The target is a carboxypeptidase regulatory-like domain-containing protein from Pirellulaceae.

Target sequence: MNRIWQSALALSAIACALWCGGCGSSEPPTGQVAGKVTYQGEPVTKGVVTFVNSETGIGASSELDSSGAYRIESVRAGDYQVAIQPPSAPSPEEMAEGAKAEKSPIPAKYHDPQASGLTATVNEGANTADFDVQ

Starting minibinder sequence: QEYFIFYKYKRKNKKMLKIIKEKIKKFIEKVKKEAKKRGIKVEIDGYIYEDDEYILVGFRLKGDDPLPNPSLFED

Every structure and outcome described here is a computed prediction, not a laboratory measurement.

Problem: What happens when the starting binder takes two mutations, glutamate 2 to lysine and arginine 60 to valine?

Solution: Predicted binding is greatly reduced, so the starting design remains the current lead. Binder Glu2, in a loop, grazes the target from Gly57 to Ser61, while Arg60, on the binder's third strand, hydrogen bonds to target Ser61. The variant cannot be placed reliably on the target. Valine's side chain cannot make that bond and lysine reverses a charge, so either may be responsible.

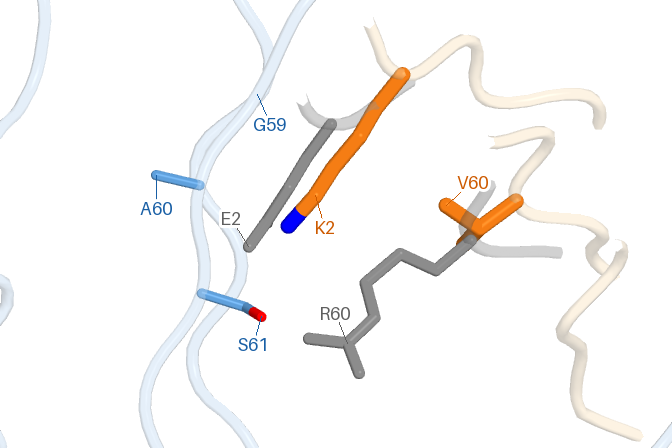
Glutamate 2 to lysine and arginine 60 to valine beside target Gly59, Ala60 and Ser61, with old side chains gray, new ones orange and target residues blue. These views use one predicted model apiece and draw its polar contacts as dashes; the text goes by what most predictions agree on, which may be fewer bonds.

Problem: How does isoleucine 28 to valine, in the binder's first helix, fare?

Solution: Predicted binding is essentially unchanged, and the mutation is not kept. Isoleucine only brushes target Pro92, whereas the smaller valine rests against Pro92 and Glu93. Binder Ile44 also gains contact with target Pro92, but binder Tyr49 loses target Pro86, so the gains and the loss may cancel.

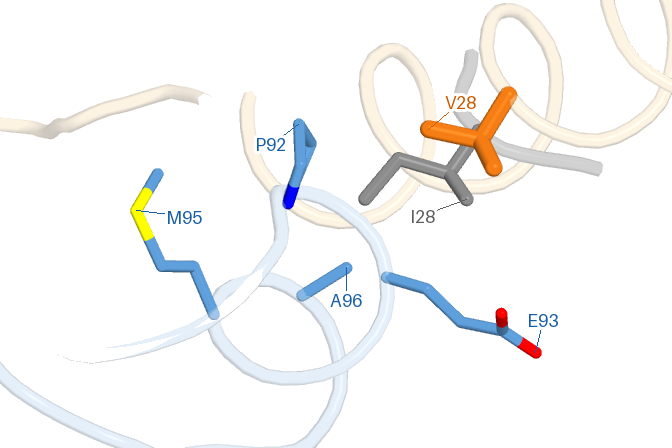
Isoleucine 28 to valine near target Pro92, Glu93, Met95 and Ala96.

Problem: What follows from changing binder isoleucine 48 to leucine and leucine 56 to isoleucine?

Solution: The pair is predicted to impair binding and is dropped. In the current lead, Ile48 on the second strand lightly touches target Ala101, and Leu56 on the third lies against target His111. The variant has no dependable bound arrangement. Both swaps preserve size and hydrophobicity, suggesting that branching matters at one or both positions.

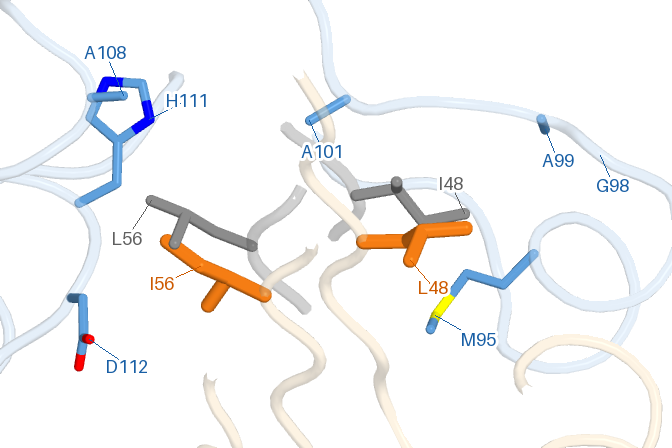
Isoleucine 48 to leucine and leucine 56 to isoleucine near target Met95, Ala101 and His111.

Problem: What is the effect of tyrosine 3 to asparagine on the binder's first strand?

Solution: Predicted binding is improved, and this variant becomes the current lead. Tyrosine contacts target Gly57 and Ile58, while asparagine keeps only Ile58. Binder Gln1 now meets target Ile58, and binder Glu2 settles against target Ala60 and Ser61, although binder Phe4 loses its backbone hydrogen bond to target Gly57 and its contacts with Gly59 and Ala60. Removing the bulky ring may let the binder's N-terminus lie closer to the target.

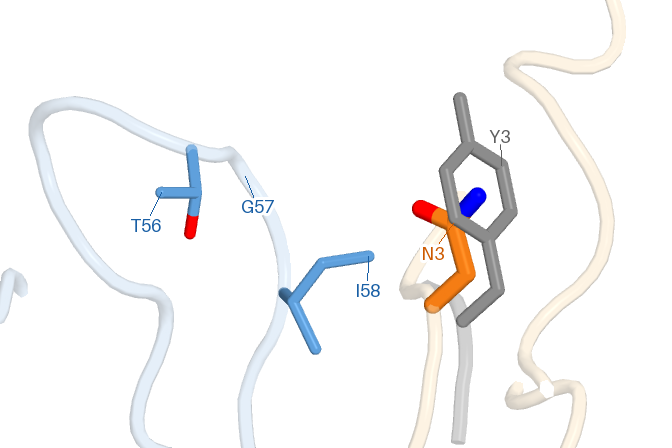
Tyrosine 3 to asparagine beside target Thr56, Gly57 and Ile58.

Problem: How does the binder respond to phenylalanine 6 to arginine together with isoleucine 44 to glutamate?

Solution: Predicted binding falls sharply, and neither mutation is retained. Phe6, on the binder's first strand, leans on target His111 and Asp112, and Ile44, on its second, covers target Pro92. No convincing complex emerges for the variant. Both mutations put charge where nonpolar side chains make contact, a plausible cost that this trial cannot divide between them.

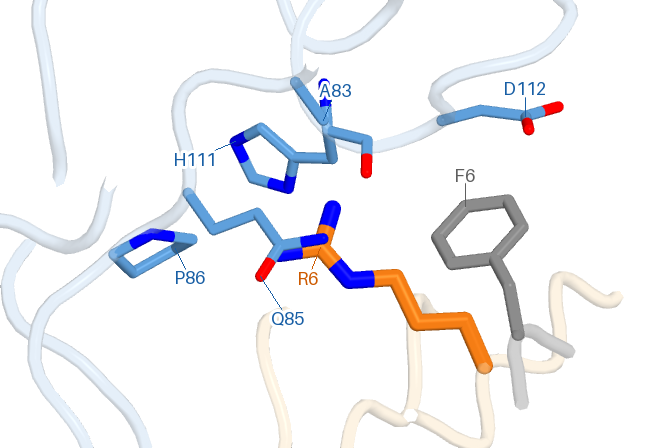
Phenylalanine 6 to arginine, with the variant laid onto the earlier design's pose, near target Gln85, His111 and Asp112.

Problem: What does glutamate 50 to tyrosine do on the binder's second strand?

Solution: It is predicted to impair binding, so glutamate stays. Binder Glu50 lies along target Lys100 and forms a salt bridge with it, whereas the neutral tyrosine only skims Gly98 and Lys100. Binder Gln1 and Ile48 also lose their respective contacts with target Ile58 and Met95. The ring apparently cannot make up for the lost charge pair.

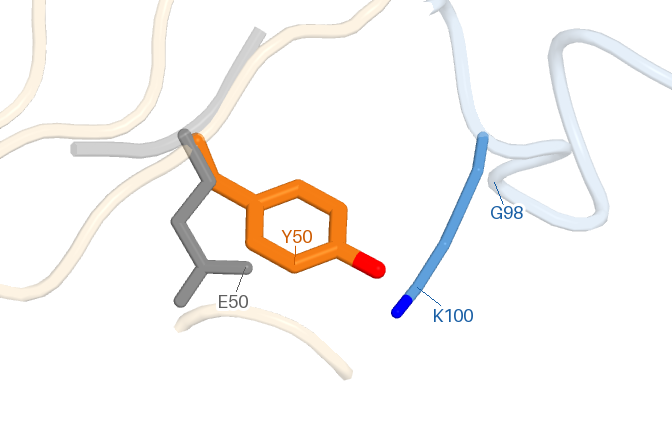
Glutamate 50 to tyrosine beside target Gly98 and Lys100.

Problem: What comes of glycine 46 to serine, also on the binder's second strand?

Solution: Predicted binding is much reduced, and the current lead stands. Binder Gly46 makes a backbone hydrogen bond with target Ala89, but with serine the binder's placement becomes uncertain. Glycine has no side chain and allows unusual backbone angles, so even a small addition may crowd the site or disturb the backbone pairing.

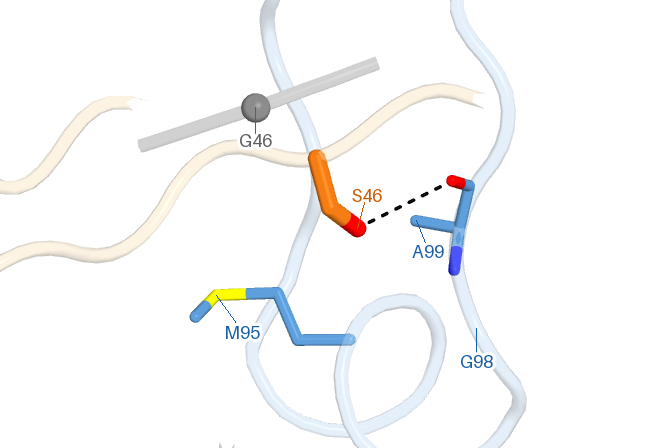
Glycine 46 to serine with target Met95, Gly98 and Ala99.

Problem: What results from changing binder phenylalanine 4 to isoleucine and arginine 60 to tyrosine?

Solution: Together they are predicted to impair binding severely, and the variant is set aside. In the current lead, Phe4 on the first strand contacts target Thr50, Val52, Gln85 and Pro113. Binder Arg60 now rests on target Val48 and hydrogen bonds to Gln85 and Ser88. The variant finds no reliable position. Tyrosine probably cannot reproduce arginine's reach and bonding, but the two mutations are not separated here.

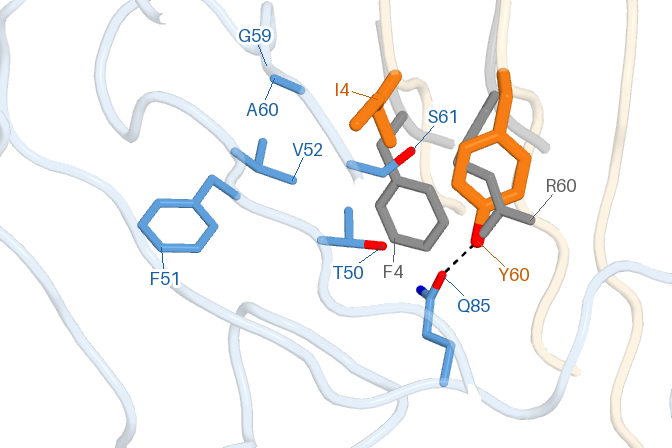
Phenylalanine 4 to isoleucine and arginine 60 to tyrosine near target Thr50, Val52, Ser61 and Gln85.

Problem: How does lysine 32 to asparagine, in the binder's first helix, turn out?

Solution: Predicted binding drops steeply, so lysine is retained. Binder Lys32 forms a salt bridge with target Glu93, and the variant yields no trustworthy complex. Asparagine is shorter and uncharged, which suggests that this bridge is an important anchor for the helix.

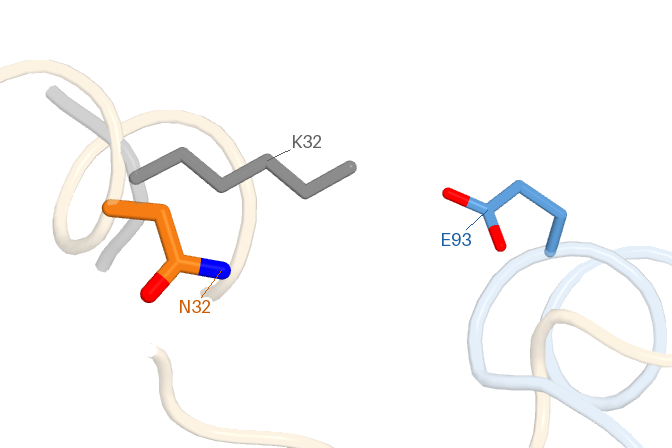
Lysine 32 to asparagine beside target Glu93, with the variant laid onto the earlier design's pose.

Problem: What if the binder takes phenylalanine 4 to leucine and arginine 60 to alanine?

Solution: Predicted binding is greatly reduced, and both are discarded. The variant's position on the target is unresolved. Leucine remains hydrophobic, which could suit target Thr50 and Val52, but alanine cannot replace arginine's hydrogen bonds to target Gln85 and Ser88. Suspicion falls on the loss of binder Arg60, though it again has a companion mutation.

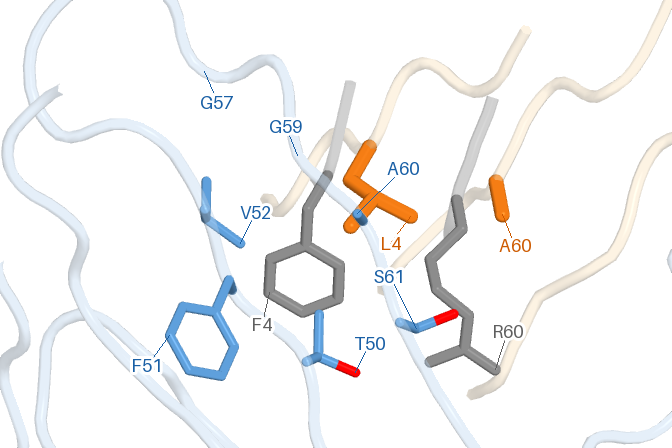
Phenylalanine 4 to leucine and arginine 60 to alanine near target Thr50, Val52 and Ser61.

Problem: What is the outcome of changing binder phenylalanine 6 to tyrosine and leucine 56 to glutamate?

Solution: The pair is predicted to improve binding, and both join the current lead. Binder Tyr6 keeps the ring's contacts with target His111 and Asp112. Binder Glu56 still lies against target His111, as leucine does, and adds a hydrogen bond to it. A carboxylate is a good partner for histidine, so that bond may explain the gain, although tyrosine could contribute too.

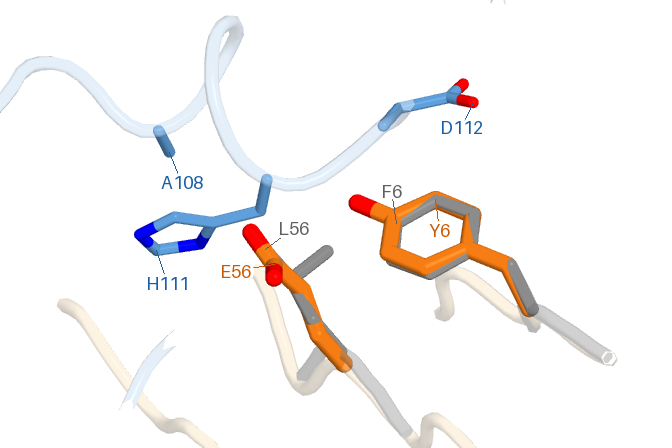
Phenylalanine 6 to tyrosine and leucine 56 to glutamate near target Ala108, His111 and Asp112.

Problem: What happens with isoleucine 24 to tyrosine in the binder's first helix?

Solution: Predicted binding is reduced, and isoleucine stays. Binder Ile24 nestles against target Met95 and Ala96, whereas tyrosine meets Ala89 instead. Some contacts form elsewhere, but binder Lys32 loses its salt bridge, binder Tyr6 and Lys21 part from target His111 and Gly98, and binder Asp45 approaches the like-charged target Glu63. The larger ring seems to shift the interface.

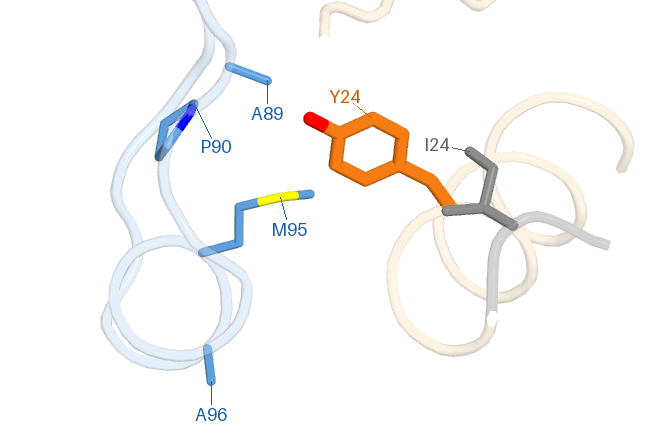
Isoleucine 24 to tyrosine near target Ala89, Pro90, Met95 and Ala96.

Problem: What does changing binder phenylalanine 4 to isoleucine do by itself?

Solution: It is predicted to improve binding and is carried forward. Isoleucine keeps target Thr50 and Val52, gives up Gln85 and Pro113, and gains contact with Gly59 and a backbone hydrogen bond to Gly57. Binder Tyr6 picks up target Pro113, and binder Tyr49 reaches target Ser104. A compact, strand-favoring side chain may let the backbones pair more closely. This points to arginine 60 to tyrosine as the liability in the earlier pair, although the current lead has changed since then.

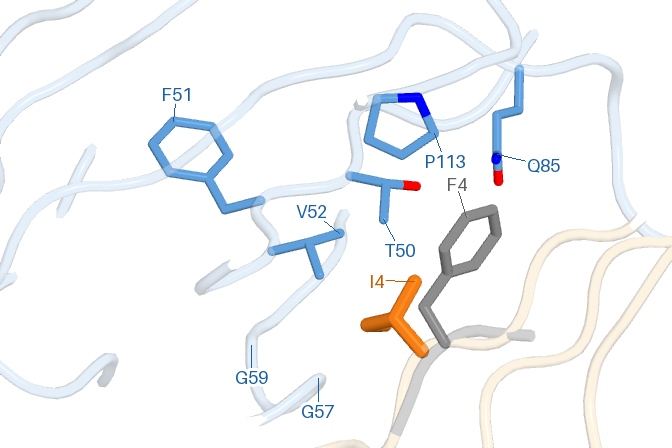
Phenylalanine 4 to isoleucine among target Thr50, Val52, Gly57, Gly59, Gln85 and Pro113.

Problem: How do tyrosine 49 to proline and glutamate 50 to aspartate fare on the binder's second strand?

Solution: Predicted binding is far weaker, so the current lead is kept. Binder Tyr49 spans target Pro86, Lys103, Ser104 and His111, while binder Glu50 pairs with target Lys100. No credible bound structure is found for the variant. Proline removes the ring and tends to disrupt strands, and aspartate shortens the reach of the charge, so both may contribute.

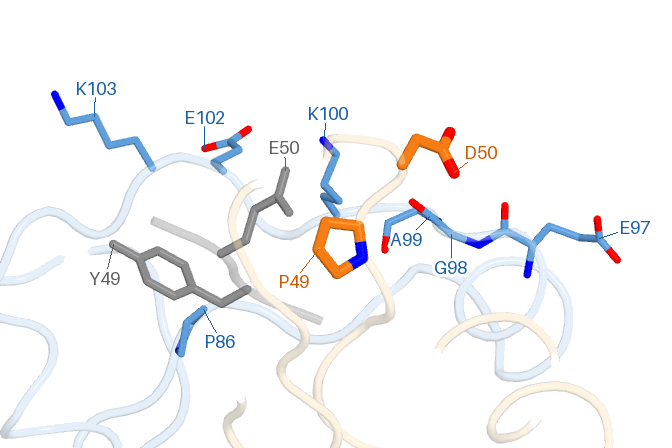
Tyrosine 49 to proline and glutamate 50 to aspartate, with the variant laid onto the earlier design's pose, near target Pro86, Lys100 and Lys103.

Problem: What follows from lysine 21 to arginine in the binder's first helix and proline 70 to lysine in its second?

Solution: Predicted binding is improved, and both mutations enter the current lead. Binder Lys21 touches target Glu97 and Gly98. Arginine keeps the Gly98 contact and hydrogen bonds to the target backbone at Met95 and Gly98, a role that suits its several donor groups. Binder position 70 makes no lasting target contact before or after, so arginine is the likelier cause, though it is not tested alone.

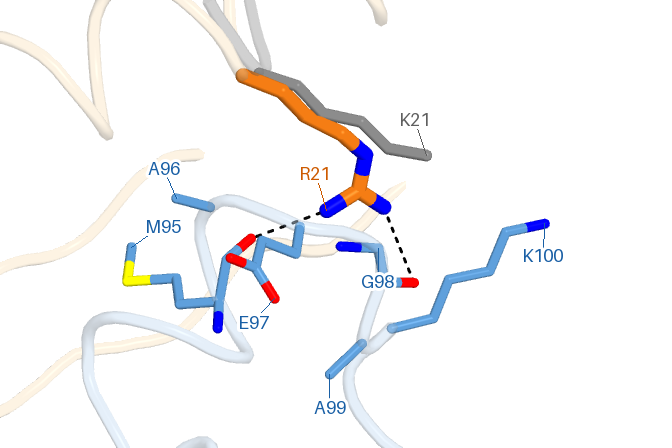
Lysine 21 to arginine beside the target stretch from Met95 to Lys100.

Problem: How does the binder respond to glutamate 2 to tyrosine with arginine 60 to phenylalanine?

Solution: These mutations are predicted to impair binding greatly and are not adopted. Binder Tyr2 keeps the backbone bond to target Gly59 and the contacts with Ala60 and Ser61, but loses glutamate's hydrogen bonds to Ser61. Binder Phe60 lies on target Thr50 and Ser61, giving up Val48 and the bonds to Gln85 and Ser88. Binder Asp45 also loses its bond to target Ser88. Aromatic contact appears to be a poor substitute for this polar network.

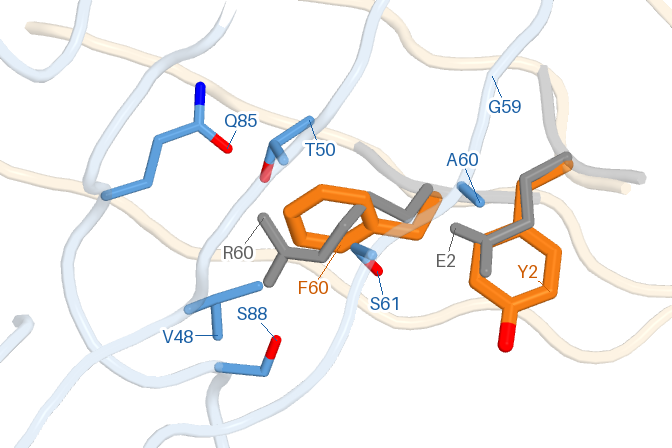
Glutamate 2 to tyrosine and arginine 60 to phenylalanine near target Val48, Thr50, Ser61, Gln85 and Ser88.

Problem: What results from changing binder arginine 21 to glutamine and glutamate 56 to glycine?

Solution: Predicted binding is sharply reduced, and neither is kept. Glutamine still touches target Gly98 but lacks arginine's bonds to the target backbone. Glycine loses both the contact and the hydrogen bond with target His111, and merely grazes Asp112. Binder Glu2 and Tyr49 lose contacts as well. Weakening two sites at once probably explains the drop, and glycine may also loosen the strand.

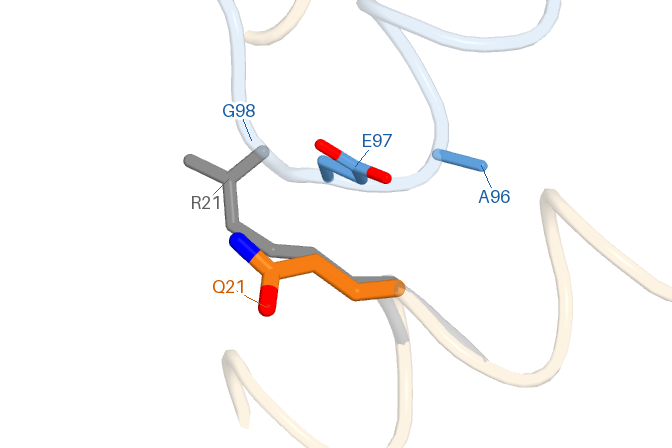
Arginine 21 to glutamine, with the old binder laid onto the new pose, near target Ala96, Glu97 and Gly98.

Problem: What is the effect of glutamate 2 to methionine in the binder's N-terminal loop?

Solution: Predicted binding is about the same, and glutamate remains. Methionine preserves the backbone bond to target Gly59 and the contact with Ala60 but loses the interactions with Ser61, while binder Ile48 gains contact with target Lys100. The bonds to target Ser61 thus seem dispensable, hinting that replacing binder Arg60 is the costlier change in trials that alter both positions.

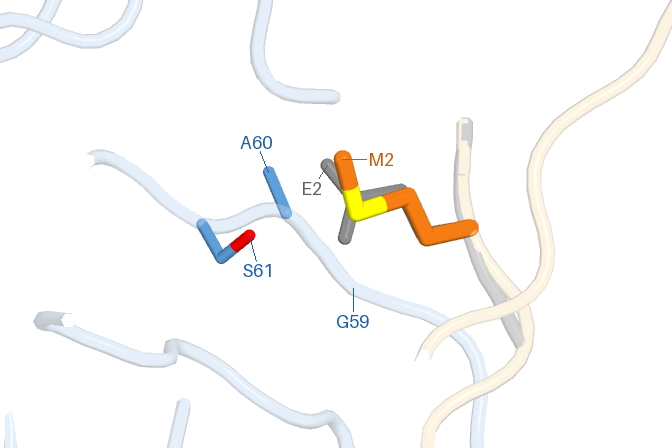
Glutamate 2 to methionine beside target Gly59, Ala60 and Ser61.

The best design overall carries tyrosine 3 to asparagine, phenylalanine 4 to isoleucine, phenylalanine 6 to tyrosine, lysine 21 to arginine, leucine 56 to glutamate and proline 70 to lysine. Its predicted binding is greatly improved over the start, and its interface is modelled with confidence.

Final sequence: QENIIYYKYKRKNKKMLKIIREKIKKFIEKVKKEAKKRGIKVEIDGYIYEDDEYIEVGFRLKGDDPLPNKSLFED

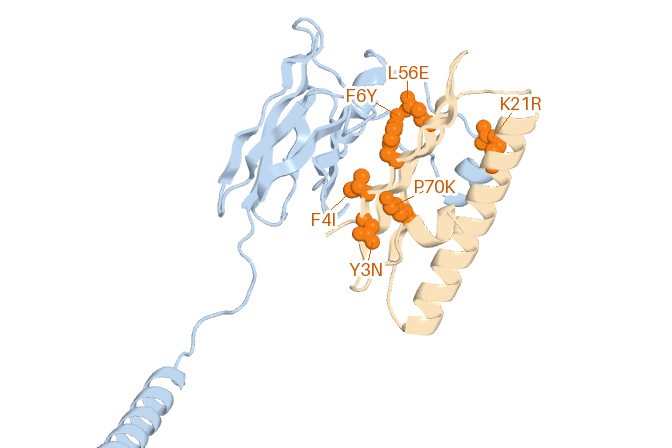
The whole final complex, with the target pale blue, the binder pale orange and side chains that differ from the start as orange spheres.

Along the binder's first strand, the predictions favor asparagine over tyrosine at position 3, compact isoleucine at 4 against target Thr50 and Val52, and an aromatic ring at 6 against target His111 to Pro113. In the first helix, they favor arginine at 21 for the target backbone at Met95 and Gly98, an aliphatic side chain at 24 against target Met95 and Ala96, and a positive charge at 32 for target Glu93.

On the binder's other strands, the favored pattern is glycine at 46 pairing with target Ala89, tyrosine at 49 across target Pro86 and His111, glutamates at 50 and 56 for target Lys100 and His111 respectively, and arginine at 60 bonding to target Gln85 and Ser88. The preferences at binder positions 6, 21, 49, 56 and 60 rest on paired mutations and are less certain. Methionine at 2 and valine at 28 are tolerated.

The predictions disfavor breaking either salt bridge, adding a side chain at binder position 46 or placing a bulky ring at 24. The paired trials also caution against replacing binder Arg60, charging positions 6 and 44 together, and putting proline at 49 or glycine at 56.